A minibinder against NADPH-dependent 7-cyano-7-deazaguanine reductase

A glutamate on a helix, right beside an exposed β-strand, is the landmark of this site on NADPH-dependent 7-cyano-7-deazaguanine reductase from a Chloroflexia bacterium. A second helix adds a patch of hydrophobic side chains near the same strand.

The target sequence is: MGGSYGTEAVAAAADPASWEIWPAPEGRHEALYQHFPEFTCLCPRSGYPDFAAVHLVTVPDRKVVELKHLKLWLNGFRDRRVSHEAATVEILDTLAAALDPHYAFVLMEYTPRGNLTTFPMVEHLRPRAAALTGDDPLLLALANARHVKHRLVDRALDRVRP

The starting minibinder, 86 residues long, is: GNLFILQYDRKTGVSFEIFVDPVPGTSRAKVRLKAYSRDAAKAEAAARRYAEEFGGRMGPVAPAPDGRAVVVVDMDVDEEEFYRRR

Predicted complex (target, then binder):
Amino acid sequence: MGGSYGTEAVAAAADPASWEIWPAPEGRHEALYQHFPEFTCLCPRSGYPDFAAVHLVTVPDRKVVELKHLKLWLNGFRDRRVSHEAATVEILDTLAAALDPHYAFVLMEYTPRGNLTTFPMVEHLRPRAAALTGDDPLLLALANARHVKHRLVDRALDRVRP
Amino acid sequence: GNLFILQYDRKTGVSFEIFVDPVPGTSRAKVRLKAYSRDAAKAEAAARRYAEEFGGRMGPVAPAPDGRAVVVVDMDVDEEEFYRRR
């Protein structure tokens, strides 16, 4: 398979094992927010497309995925029969396994199907990060990530409370 | 991590908070569903549909802090069937 260029690179990027992974800078901790407004997958029962915005919040440890590879991987769901909830869990689990972050959060804002609006979300906090106390610089990045997550959840709550 | 689902049914006006705790190594999940409505009868009806569909245990109608009524249902389900049949 080729590198990050051409048709072979696009096909390879749909497989998380082939992602281009960059080292995160040592001694620096960041909260990252990424928004993918055009996610689509297929209803497992009917095969009709489902649409969503994907919201990702992460605090990387050592690994950051190249943005084009992440986008291409998410676009690969467009041909997958998968439930709203299963897609949400798969996205988080794949990020956690491939990147081993301190923290990850996925919120999926699906467009309504019939009369139902459904927003599944899932969160991962590495046990070592959960146990941190005191003045560890990582705690600031985790607090920033949780602040973004709380803002996203509050907005989602407003959309399901007429 | 555990899955949390916010859902709103515009036909009934019922909102749901659904906590899904998959059982590792199985297809099963423990689910707690909270049905909310300003109309207690609608919250109860929505909760009852889930309890009957999945064999769950339905709790009493209770007040929520925001002035709505809430009814809780606890279920042990096949995870993918739960997502598909909702």

The structures and effects on binding described here are computed, so they are plausible guesses and not measurements.

That glutamate is the target's E85, and binder L3, I5, Y83 and R86 gather around it. The binder's first strand pairs with the target's exposed strand and adjoining loop: F4, L6, Y8 and R10 make backbone hydrogen bonds to target M121, F119, T117 and N115, respectively. Each mutant is made from, and compared with, the best design so far, which I call the parent sequence.

Mutant 1. With N2→H, F4→S, E80→K and R86→K, the binder may well, as modelled, bind the target much as before. Serine at position 4 gives up the ring's packing against target M121 but keeps the backbone hydrogen bond, which suggests that the ring is dispensable. At the C terminus, lysine makes the same kind of salt bridge to target E85 as arginine. Binder positions 2 and 80 have little to do with the target in either form. The parent sequence stays.

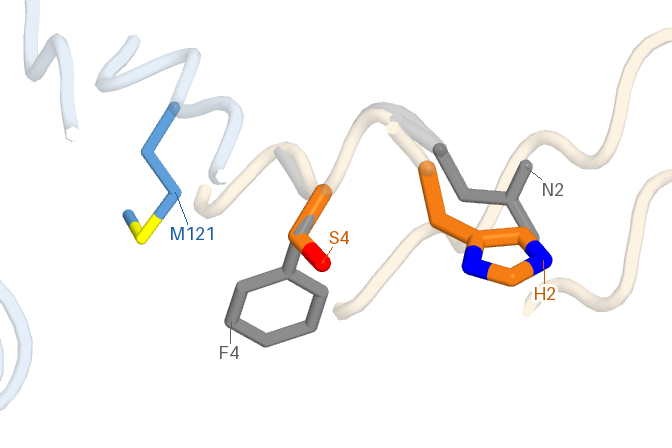
F4→S and N2→H near target M121, with old side chains in gray, new ones in orange and the target in blue. The close-ups each come from a single predicted structure, whose polar contacts are dashed; the text goes by what most predictions agree on, which may be fewer bonds.

Mutant 2. My guess from the prediction is that G1→S and I5→K strengthen binding. The N-terminal glycine only brushes the target, whereas serine hydrogen-bonds to target D93. In the first strand, K5 keeps the isoleucine's contacts with target E85 and P120, reaches T118 and forms a salt bridge with E85. Binder R86 loses its own bridge to that glutamate, and L3 shifts from target V89 to V122. Either substitution could supply the gain, and both are carried forward.

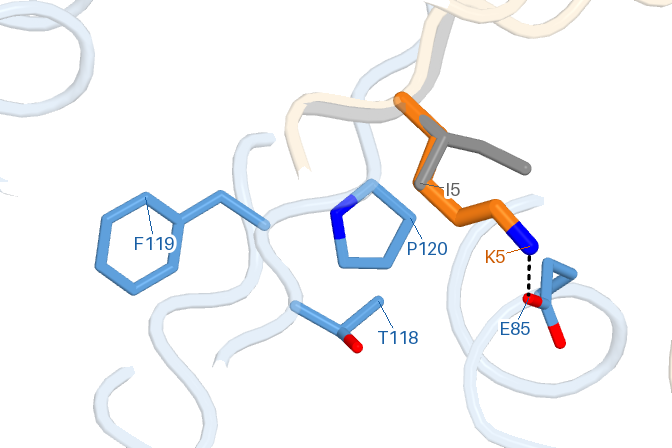
I5→K with target E85, T118, F119 and P120.

Mutant 3. On this prediction, L3→K, K11→I and S15→I would make binding much weaker. Lysine at position 3 trades the leucine's contacts with target E85 and V122 for V89, bringing a charge to a hydrophobic surface. In the second strand, I15 rests against target R161 but has no hydroxyl to bond with the V160 backbone. Position 11 still touches target N115. Binder N2 gains a backbone bond to target E123, while S1 and R10 lose hydrogen bonds. I suspect positions 3 and 15, and nothing is kept.

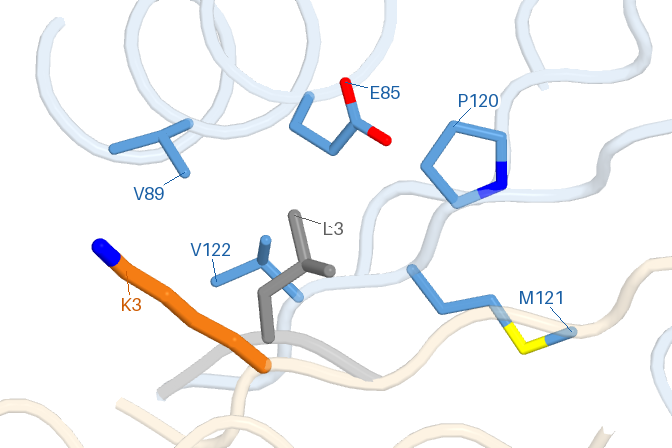
L3→K with target E85, V89, P120, M121 and V122.

Mutant 4. With F4→Y, L6→Y, Y8→H and Y83→S, the binder is expected to hold the target far less avidly. The strand pairing survives, but the packing around it thins. Y6 keeps target L157 and V160 and loses M121 and A156, while H8 loses the tyrosine's contacts with target V160 and P162. On the binder's second helix, serine 83 scarcely reaches target E85. Backbone bonds alone seem insufficient, and the parent sequence stands.

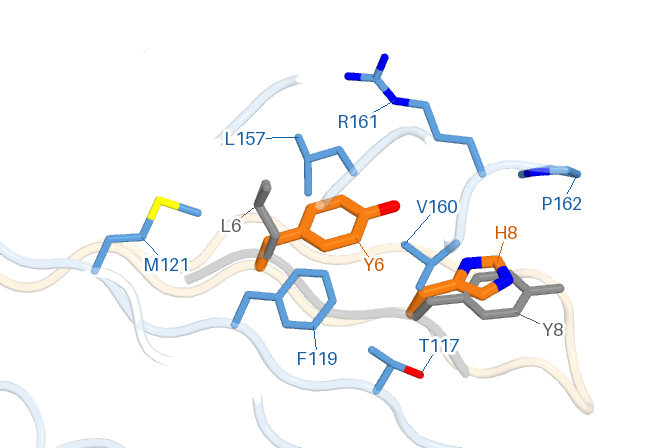
L6→Y and Y8→H with target T117, F119, M121, L157, V160, R161 and P162.

Mutant 5. My reading of the prediction is that K5→I, K11→Y and G13→D strengthen binding. Restoring I5 gives up the salt bridge and the contact with target T118 but keeps the packing on E85 and P120, so a charge here appears unnecessary. Y11 lies against target N115 as lysine does, and D13 makes no lasting contact. Binder D9 now packs and hydrogen-bonds with target N115 as R10 loses a bond to it, and binder R84 gains a backbone hydrogen bond to target R45. The benefit may lie in these indirect changes. This mutant becomes the parent sequence, with S1 retained.

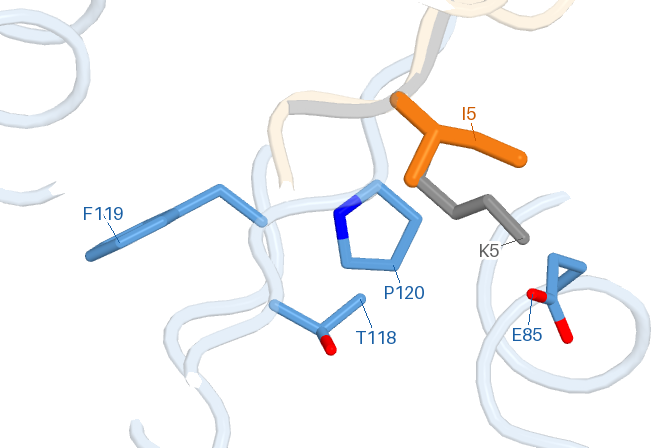
K5→I with target E85, T118, F119 and P120.

Mutant 6. On this prediction, L6→F, R68→Q, E80→Q and Y83→H would weaken binding greatly. F6 picks up packing on target F119 but loses M121 and A156, and binder S15 loses its bond to the target's V160 backbone. H83 touches target E85 but no longer A86. Q68 removes a positive charge from beside target R161, which ought to help but evidently does not compensate, and position 80 stays out of contact. The mutant is dropped.

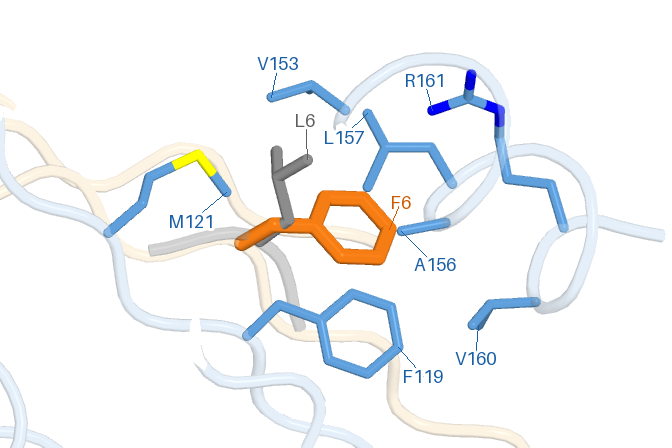
L6→F with target F119, M121, V153, A156, L157, V160 and R161.

Mutant 7. With F4→W and Y11→Q, the modelled binder may well bind about as before. Tryptophan keeps the interactions with target M121 and extends to V153. Q11 hydrogen-bonds to target N115, but binder D9 lets go of that residue and R10 loses a bond to the target's G114 backbone. Gains and losses may cancel. Taken with the earlier serine, this suggests that side-chain size matters little at position 4. The parent sequence is unchanged.

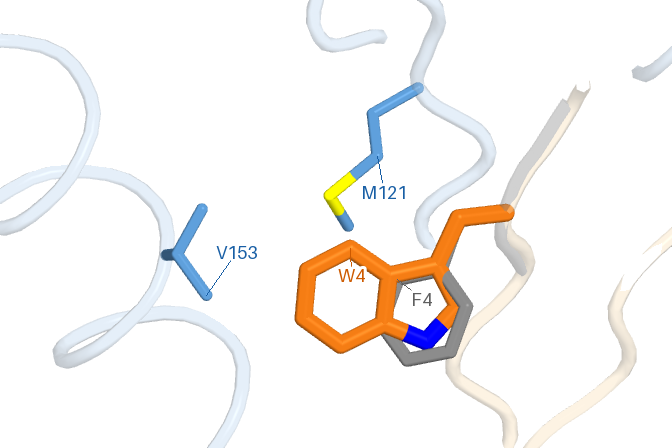
F4→W with target M121 and V153.

Mutant 8. My guess, going by the model, is that L6→T and R84→V weaken binding severely. Threonine preserves the backbone bond to target F119, but where leucine spans M121, A156, L157 and V160, it reaches only L157. V84 exchanges a backbone hydrogen bond to target R45 for packing on P44 and R45. A short, polar residue on the hydrophobic patch is the likelier cause, though the two effects are not separated. Neither substitution is kept.

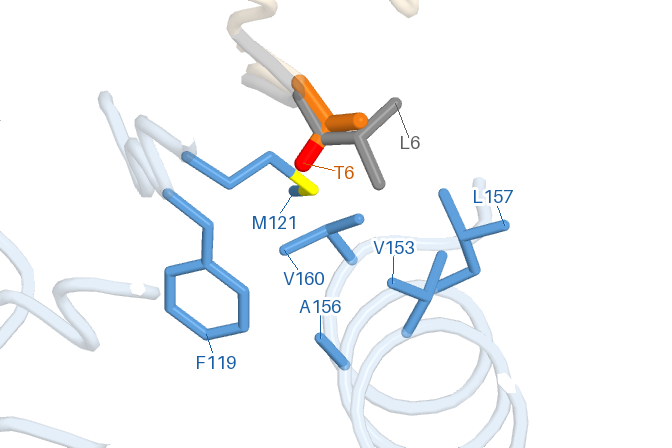
L6→T with target F119, M121, V153, A156, L157 and V160.

Mutant 9. On this prediction, F4→V and I5→H would make binding far weaker. V4 retains both packing and backbone pairing with target M121. H5 actually adds contacts, hydrogen-bonding to target E85 and T118 and touching F119. Elsewhere, binder Q7 leaves target L116 and binder R84 loses its bond to target R45. The contacts do not readily explain so large a fall, although burying a polar ring may be costly. The parent sequence stays.

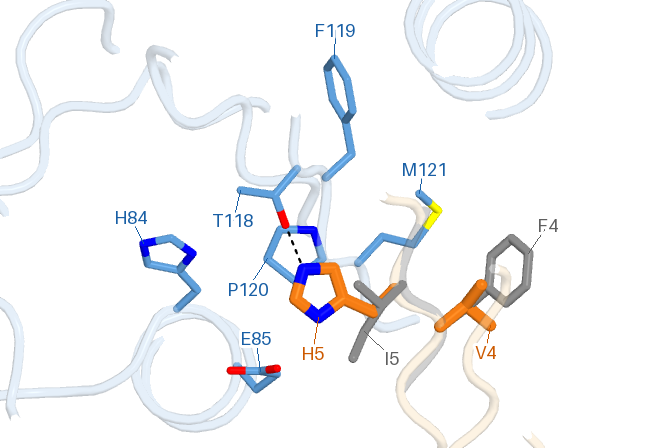
I5→H and F4→V with target H84, E85, T118, F119, P120 and M121.

Mutant 10. With N2→D, I5→V, Y8→F and D9→H, the binder is predicted to bind much less avidly. It cannot be placed reliably on the target, so I have no new contacts to interpret. In the parent sequence, I5 lies on target E85 and P120, Y8 on V160 and P162, and D9 on N115 and L116, while N2 is peripheral. Disturbing several points along the pairing strand may simply be too much. None of these goes forward.

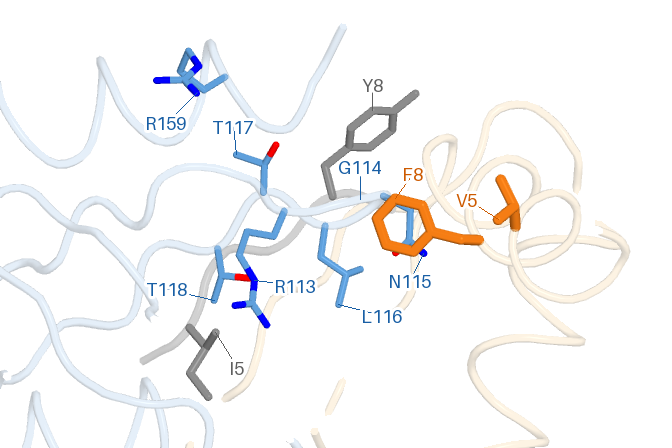
Y8→F and I5→V, laid onto the parent's pose, with target R113, G114, N115, L116, T117, T118 and R159.

Mutant 11. My guess from the computed result is that I5→L, Y83→H and R86→F weaken binding sharply. L5 touches the same target residues as isoleucine, E85 and P120. H83 again loses target A86, and F86 can lean on target E85 but cannot replace the salt bridge that arginine makes in this parent. Those two losses are plausible causes, though the different branching of leucine could also matter in a strand. The parent sequence is retained.

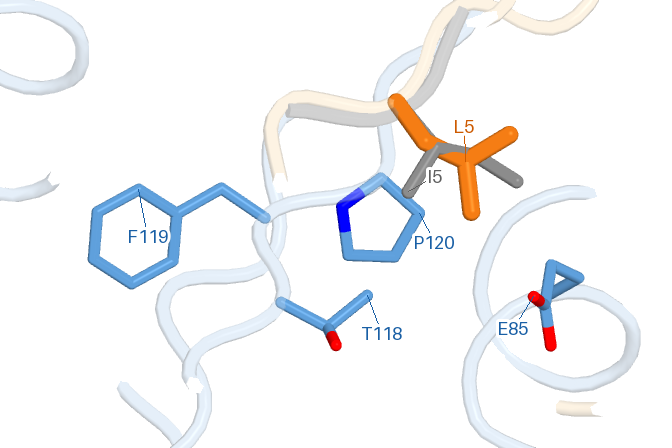
I5→L with target E85, T118, F119 and P120.

Mutant 12. On this prediction, L3→Y and D9→F would make binding much weaker. No trustworthy bound arrangement emerges, so any explanation rests on the parent. There, L3 nestles among target E85, T88, V89, P120 and M121, where tyrosine may be too bulky. D9 makes a hydrogen bond to target N115 that a phenyl ring cannot offer. Both substitutions are discarded.

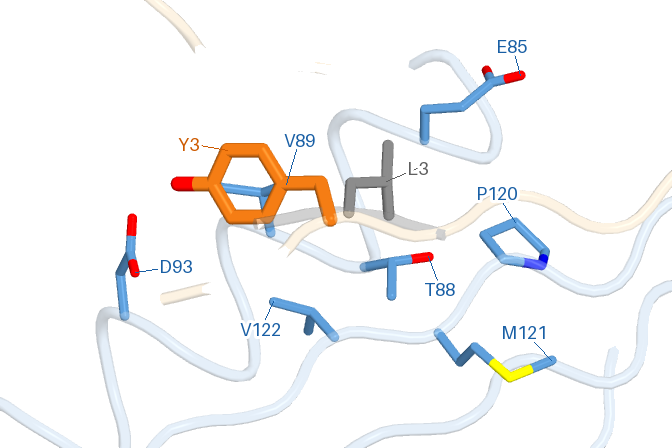
L3→Y with target E85, T88, V89, D93, P120, M121 and V122.

Mutant 13. With Q7→E, Y11→A, T12→I and R85→N, the binder may well, as predicted, bind more avidly. E7 keeps the glutamine's contact with target L116 and hydrogen bond to T118, and adds packing on T118. On the second helix, binder N85 hydrogen-bonds to target R45, which the like-charged arginine only grazes. A11 still touches target N115, and I12 has no steady partner. Binder R10 regains a hydrogen bond to target N115 as D9 withdraws from it. Positions 7 and 85 look the likeliest contributors, and all four substitutions enter the parent sequence.

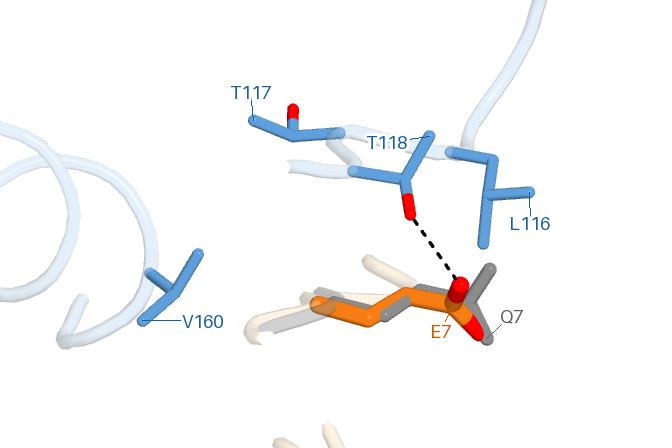
Q7→E with target L116, T117, T118 and V160.

Mutant 14. My expectation from the model is that F4→L, L6→F and R86→Q weaken binding greatly. L4 preserves the interactions with target M121. This time F6 keeps all the leucine's partners and adds target V153, so lost packing there cannot be the reason. Q86 forfeits the salt bridge to target E85, and binder E7 now sits near that like charge. Binder S1, D9 and N85 also lose target D93, L116 and R45, respectively. Perhaps the larger ring or the missing charge shifts the whole binder. The parent sequence stands.

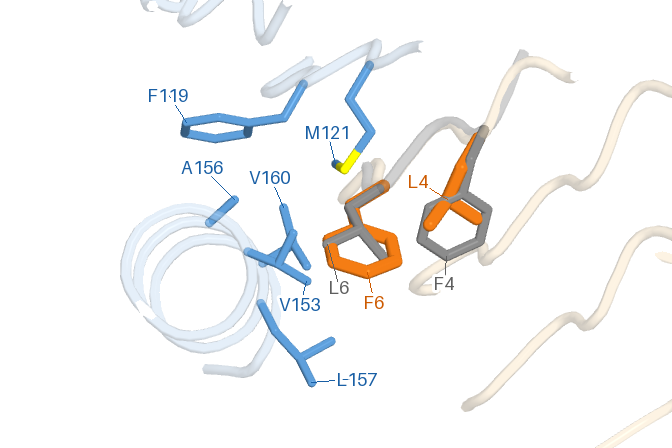
L6→F and F4→L with target F119, M121, V153, A156, L157 and V160.

Mutant 15. On this prediction, S15→L and Y83→S would make binding far weaker. L15 touches target V160 but cannot make the serine's bond to its backbone. Binder S83 hydrogen-bonds to the target's S83 and E85 in place of the ring's packing on E85 and A86. Binder S1 loses target D93, and L3 loses target T88 and P120. The new interactions seem poor replacements for the old, and the mutant is set aside.

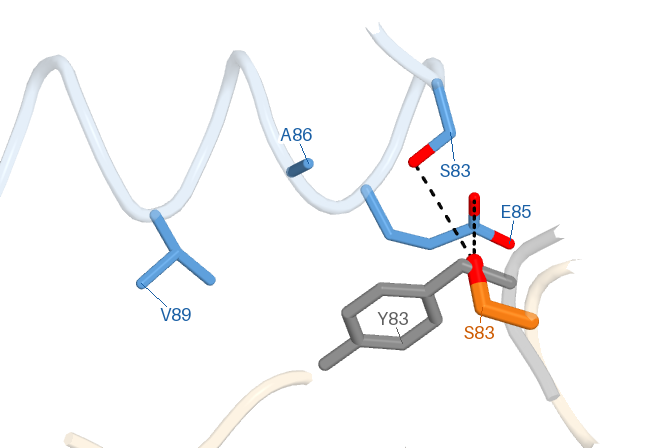
Binder Y83→S with target S83, E85, A86 and V89.

The best design is mutant 13, which is predicted to bind far better than the start and differs from it by G1→S, Q7→E, K11→A, T12→I, G13→D and R85→N.

Its sequence is: SNLFILEYDRAIDVSFEIFVDPVPGTSRAKVRLKAYSRDAAKAEAAARRYAEEFGGRMGPVAPAPDGRAVVVVDMDVDEEEFYRNR

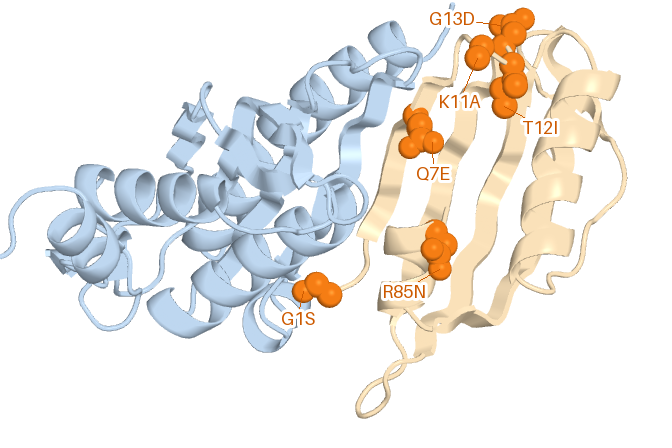
The final complex, with the target in pale blue, the binder in pale orange and side chains that differ from the start as orange spheres.

For this target, the predictions favor a binder strand that pairs through the backbone at positions 4, 6, 8 and 10 and carries well-fitted side chains. Leucine at 3 and isoleucine at 5 cover the surface around target E85 and P120, with lysine also accepted at 5. Leucine at 6 spans target M121, A156, L157 and V160, and tyrosine at 8 lies on V160 and P162. From the binder's C-terminal end, they favor tyrosine at 83 and a positive charge at 86 against target E85. At the rim they favor hydrogen-bonding side chains: S1 to target D93, E7 to T118, S15 to the V160 backbone and N85 to R45. Positions 4 and 11 appear fairly permissive.

The predictions disfavor aromatic or small polar residues at 6, lysine or tyrosine at 3, ring-bearing residues at 9, hydrophobic residues at 15, and the tested replacements for the tyrosines at 8 and 83. Every mutant carries several substitutions, so these preferences are inferences, best supported for keeping L6 and Y83.